User: Which surface does this minibinder cover on its target, an ATP-binding cassette domain-containing protein from the Klebsiella/Raoultella group?

Target: MFVPQQPHLPHDLLTHVLTYPCLAKVSNERLESCLKRVGLEHLCPRLNKRQSWGHILSSGEQQRLSFSRILLNIPDLICLDESTSHLDDMTAIDLISTICSELPQSIIMVVTHQKAVIDSLDMKFSIEKHYLNKC

Starting binder: STQVRDIYVINPARGVTAVVRAILRDGEIHLPMTPYGPDRDPALFDRILSGARSAARRIFAQR

The two are predicted to dock like this:
Amino acid sequence: MFVPQQPHLPHDLLTHVLTYPCLAKVSNERLESCLKRVGLEHLCPRLNKRQSWGHILSSGEQQRLSFSRILLNIPDLICLDESTSHLDDMTAIDLISTICSELPQSIIMVVTHQKAVIDSLDMKFSIEKHYLNKC
Amino acid sequence: STQVRDIYVINPARGVTAVVRAILRDGEIHLPMTPYGPDRDPALFDRILSGARSAARRIFAQR
């Protein structure tokens, strides 16, 4: 799953925005649980509202929504391309930590300019040995 | 016309992180260094290498 800095938020029900691009049926309980885990609990009463969510949600709320999509899909491989750039450092660290703790079998790739996020990874994890890839 | 991005790779199950450097040169993506050698865990190495290459294609396509 590739997570860009600015997620695609179609004009639709919030339930469909959370399950985008797949329209697979997901229980409201699971949708609400994932919203709560990423700090979007205030959106739980609005799950059945059809709106242009990209115009309503702040940049930080849109980035948090991307993390709720991760928790819903449970992908084997996650790429976060500047996916916390509109969030403060502690929030960014907490969201990435949540993905790590809840999806321990997933590989997570992070591209970020937030030095605090990089420093948190270096403190929390051991660095593996590098191997040169010939050509 | 060379672009470079460092990709921080996290394996939560093993409690490890590594850096993969992706280089875009002359329309080609190069990964000159990878964190997990085939001798240690070949399946994990292939998964990370394939994933990093795929991620790099999308990262460079946006920039």

Model: It covers a largely hydrophobic patch around the target's I107–V111 strand. The binder's first strand pairs with that strand, its helix lies across target I107, M109, C79 and F2, and other strands meet the target's tail. All structures and binding effects here are predicted, and none is measured.

User: The first mutant has N11V and R47K. Binder N11 rests on target I107, while R47 grazes D76, L77, Q105 and I107. Is it a weaker or stronger partner?

Model: Stronger, the prediction says, so it becomes the reference, the best design so far. K47 settles on target I107 and binder V9 gains M109, though V11 has no steady contact and binder R5 loses its salt bridge to E82. Valine favors strands and may steady this one, but either replacement could be responsible.

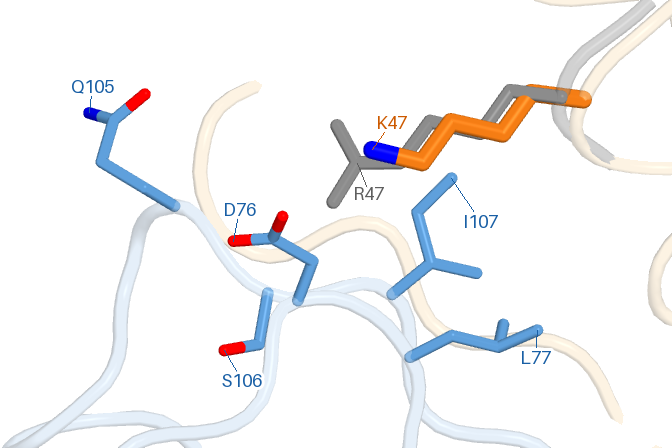
R47K near target D76, L77, Q105 and I107, with the old side chain gray, the new one orange and target residues blue. In every panel, a dashed line is a polar contact in that particular model; the text goes by what most predictions agree on, which may be fewer bonds.

User: Binder Y36 has no steady contact in this reference, and A52 sits on target M109. How do Y36V and A52P change binding?

Model: They are predicted to erode it severely. Neither new residue holds the target, the binder shifts, and its helix loses contacts with target I107, C79 and F2. Proline lacks the amide hydrogen a helix needs, making A52P the likelier cause.

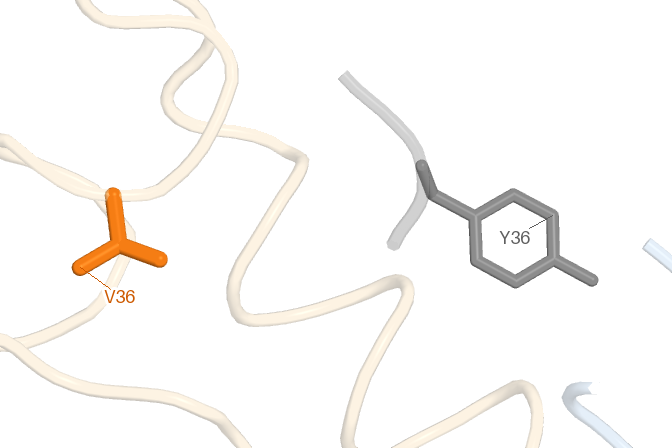
Y36V, with the old binder laid onto the new pose and no target residue near enough to draw.

User: Binder T17 leans on target F125, and G37 has no lasting contact. Verdict on T17S with G37F?

Model: Neutral, as modelled, so the reference stays. S17 touches target F125 and I127 and hydrogen-bonds to the S126 and E128 backbones, while F37 only brushes E128. These extra contacts bring no evident gain.

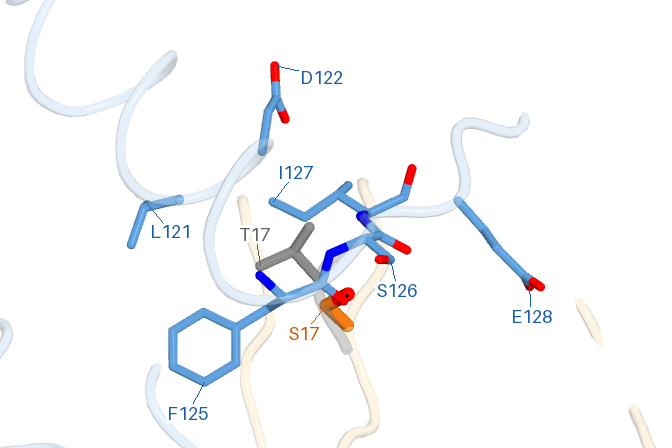
T17S beside target F125, S126, I127 and E128.

User: Binder P12 nestles against target C100 and P104, and T34 skims Y131 and N133. Weaker or stronger with P12E and T34E?

Model: Much weaker, by prediction, with no reliable bound arrangement. Glutamate at 12 plausibly loosens the loop and puts charge against a nonpolar spot, though T34E may contribute.

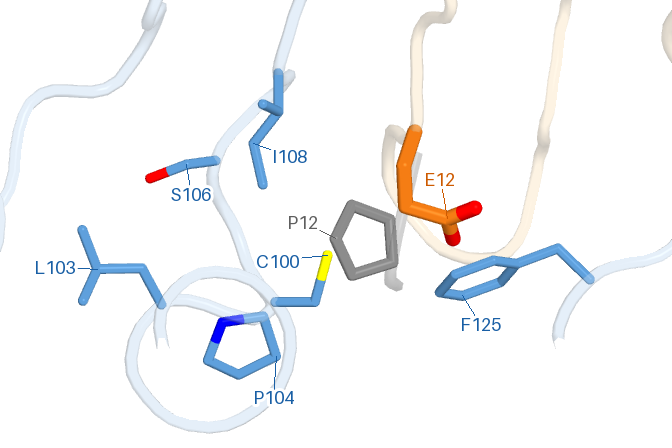
P12E laid onto the reference pose near target C100, P104 and I108.

User: Binder I10 contacts target C100, I108, L121 and F125, while L44 just reaches I107. What do I10W and L44Y do?

Model: They reduce predicted binding. W10 keeps the backbone bond to target I108, but its packing narrows to L121 and F125. Y44 lies on I107. One of the rigid rings may fit poorly, though it is unclear which.

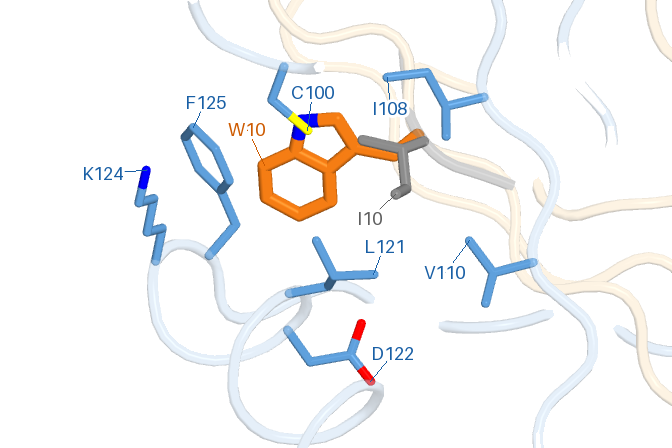
I10W among target C100, I108, L121 and F125.

User: Verdict on P12N with I59V? Binder P12 meets target C100 and P104, and I59 meets F2, D81 and V111.

Model: Heavily detrimental in the model, which cannot place the binder with confidence. A second failure involving P12 suggests its ring matters, although the shorter valine could also weaken the helix's hold.

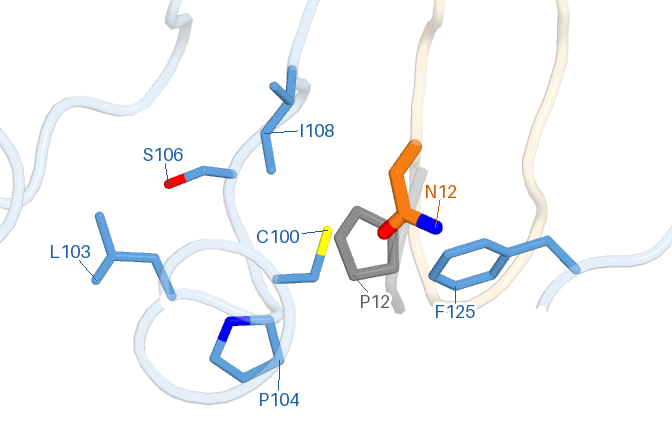
P12N laid onto the reference pose near target C100 and P104.

User: Binder Y36 makes no stable contact, and Q62 rests on target F2. Do Y36F and Q62R make a weaker or stronger partner?

Model: Apparently neither, in the prediction, and the reference stands. F36 reaches target H130, R62 forms a salt bridge with D81, and binder R5 regains E82. Exposed charge pairs may add little because water competes for them.

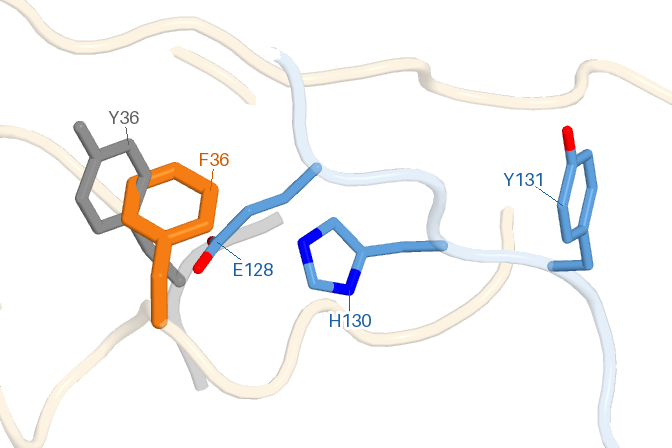
Y36F near target E128, H130 and Y131.

User: Binder T17 touches target F125, and R58 touches F2. How do T17Y and R58I affect binding?

Model: They boost computed binding, giving a new reference. Y17 spreads over target L121, D122 and F125 and hydrogen-bonds to D122 and, through backbone, K129. I58 keeps F2. Binder Q62 gains a hydrogen bond to D81, while V9 loses M109. Tyrosine's wider coverage may help, but its effect is not isolated.

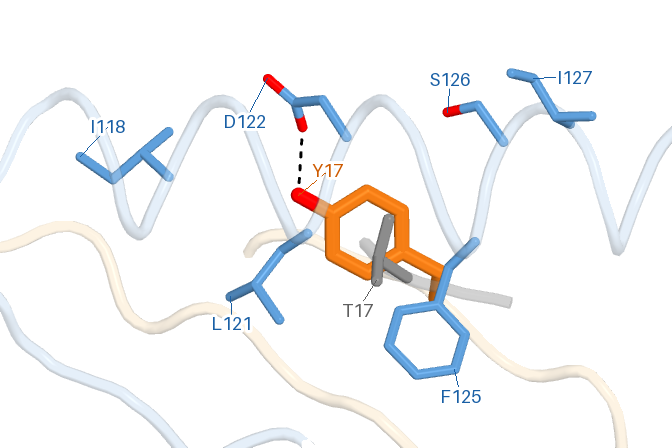
T17Y beside target L121, D122 and F125.

User: Next come I10R, P35V, K47R and I58R. Binder I10 pairs with target I108 and touches L121 and F125, P35 has no steady partner, K47 meets I107, and I58 meets F2. Verdict?

Model: Predicted to be beneficial, so all four enter the reference, two of them restoring starting arginines. R10 keeps the I108 backbone bond and F125, R47 and R58 keep the same partners, and V35 stays free. The binder shifts, with V9 regaining target M109 as A52 loses it. Arginine's flexible stem can pack while its charge stays exposed, but the contacts do not explain the gain.

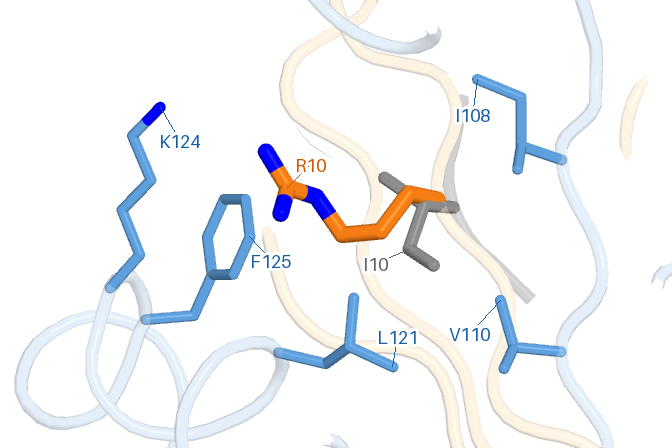
I10R near target I108, L121 and F125.

User: Binder Y8 bonds to the target's V110 backbone and lies against I118 and L121, while I48 covers I107. Weaker or stronger with Y8W and I48T?

Model: Far weaker, the model suggests. W8 keeps V110 and I118 but loses L121, and T48 leaves I107, only grazing M109. Binder contacts with target Q105 and V111 and a hydrogen bond to D81 also go. The larger ring and smaller, polar threonine may both spoil hydrophobic packing.

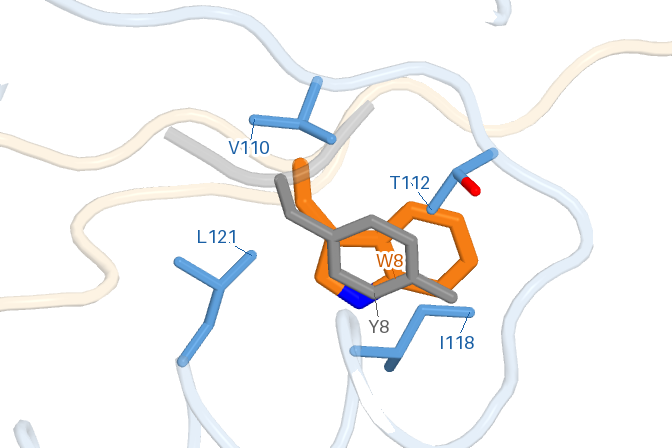
Y8W near target V110, I118 and L121.

User: What about V11I, Y36E, G51D and Q62S? Binder V11 now touches target I107, Y36 is free, G51 skims L77 and M109, and Q62 hydrogen-bonds to D81.

Model: They erode predicted binding. I11 and S62 keep those contacts, and E36 stays free. D51 presses on target L77 and M109, while binder L44 and I48 lose I107. A charged side chain on this greasy face may displace the helix, though the other replacements cloud the cause.

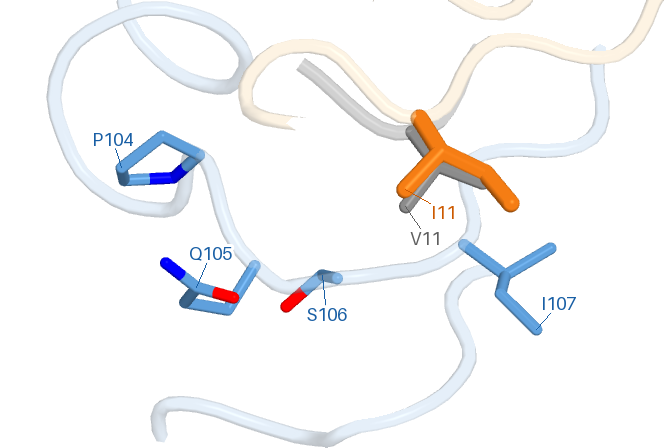
V11I near target P104, Q105 and I107.

User: Binder Y17 covers target L121, D122 and F125, and T34 has no regular contact. Verdict on Y17S with T34E?

Model: Computed as neutral, leaving the reference unchanged. S17 merely brushes target M123, but E34 forms a salt bridge with K124, and binder R10 bonds to the S120 backbone. These may offset the lost ring, or the ring may be dispensable. Tolerance of T34E here also points to P12E in the earlier failure.

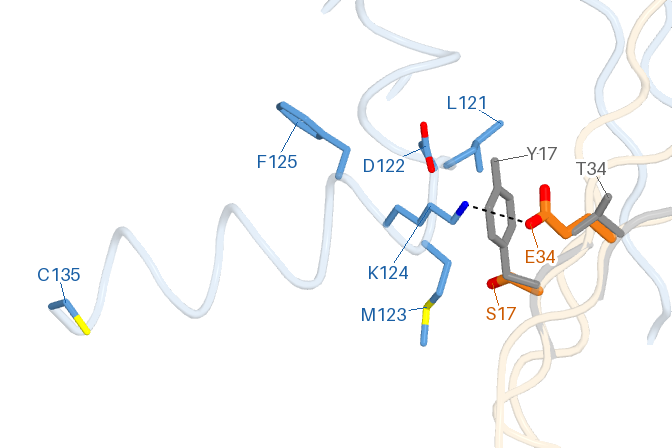
Y17S and T34E near target L121, D122, M123, K124 and F125.

User: Binder V9 sits on target M109, and R40 has no steady contact. Weaker or stronger with V9L and R40E?

Model: Neither, as predicted, so neither is kept. L9 spans target I107 and M109, and E40 stays free. The helix gains M109 and Q62 gains F2, but binder L44 and I48 lose I107 and I59 loses V111. Packing seems merely redistributed.

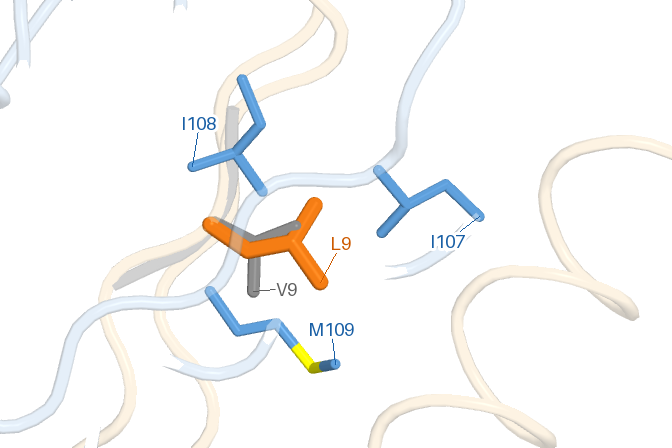
V9L beside target I107, I108 and M109.

User: Binder P12 meets target C100, P104 and I108, and A13 meets P104 and Q105. Y17 covers L121, D122 and F125, and A52 grazes M109. What follows from P12T, A13S, Y17M and A52K?

Model: Predicted binding drops sharply, and no trustworthy complex emerges. Losing P12 is again suspect, although lysine at 52 could also crowd the helix face.

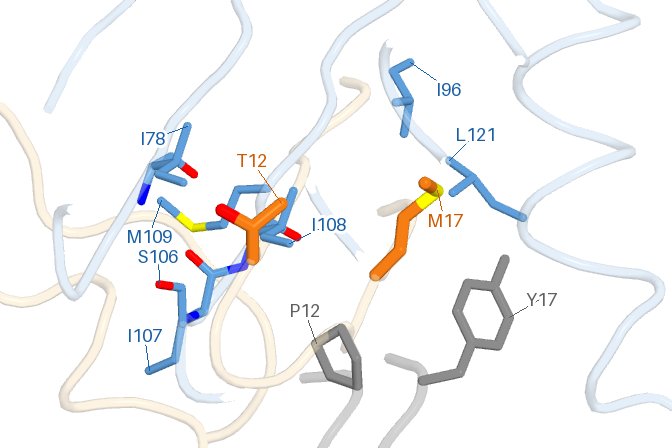
P12T and Y17M laid onto the reference pose near target S106, I108 and L121.

User: Verdict on Y17K with G37F? Binder Y17 lies on target L121, D122 and F125, and G37 is free.

Model: Neutral by computation, and the reference holds. K17 forms a salt bridge with target D122, bonds to its backbone, and touches M123 and F125. F37 finds no steady partner. Position 17 seems to accept charge pairing in place of aromatic packing.

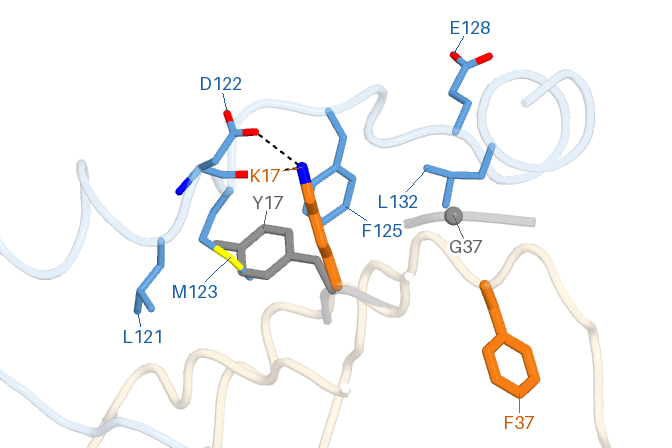
Y17K and G37F near target D122, M123, F125 and E128.

User: Binder Y8 pairs with target V110 and touches I118 and L121, while G15 brushes F125. Weaker or stronger with Y8G and G15N?

Model: Weaker, according to the prediction. G8 retains only the backbone bond, and N15 has no lasting contact. Removing the ring probably uncovers target I118 and L121, and glycine is a poor strand former.

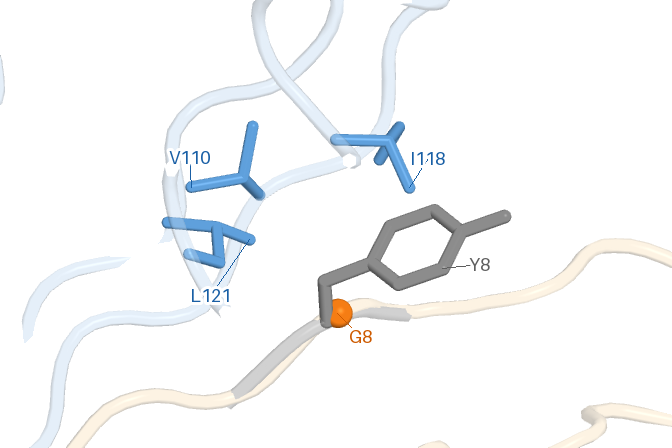
Y8G near target V110, I118 and L121.

User: How do Y8F, Y36K, R47I and Q62N change binding? Binder Y8 meets target V110, I118 and L121, Y36 is free, R47 rests on I107, and Q62 bonds to D81.

Model: They lower it in the model. F8 and I47 preserve their contacts and K36 stays free, but N62 scarcely reaches target D81, and binder Y17 loses L121 and D122. Those losses may matter, so the missing hydroxyl at 8 cannot be singled out.

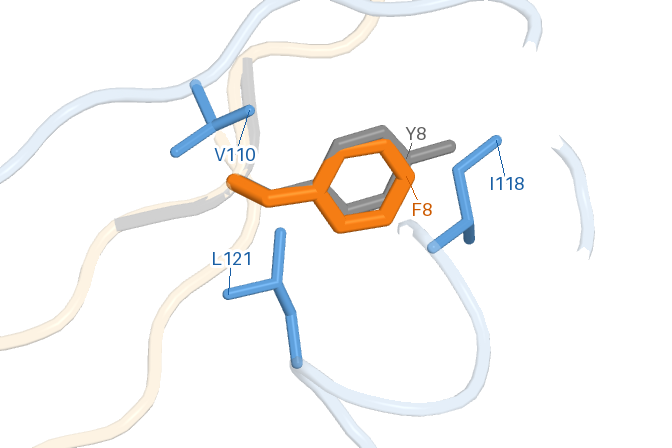
Y8F near target V110, I118 and L121.

User: Which design comes out best, and what does this target want?

Model: The best carries I10R, N11V, T17Y and P35V relative to the start. It is predicted to bind far better, with a confidently modelled interface.

Final binder: STQVRDIYVRVPARGVYAVVRAILRDGEIHLPMTVYGPDRDPALFDRILSGARSAARRIFAQR

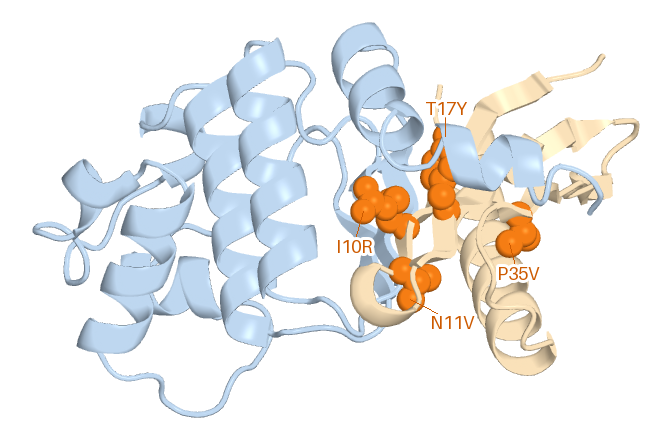
The final complex, with the target pale blue, the binder pale orange and side chains that differ from the start as orange spheres.

The predictions favor a binder strand whose positions 8 and 10 pair with the backbones of target V110 and I108. They favor tyrosine at 8 against I118 and L121, aliphatic side chains at 7, 9 and 11 over V111, M109 and I107, and proline at 12 against C100 and P104. Every mutant replacing Y8 or P12 fares worse, though always alongside other replacements.

On the binder's helix, they favor nonpolar residues at 44, 48, 55 and 59, covering target I107, C79, F2 and V111, with small ones at 51 and 52. Position 10 accepts arginine, and 17 accepts tyrosine, lysine or serine. The likely things to avoid are proline within the helix, charged or polar groups on its hydrophobic face, and tryptophan at 8 or 10. Extra salt bridges at the rim bring no clear predicted gain.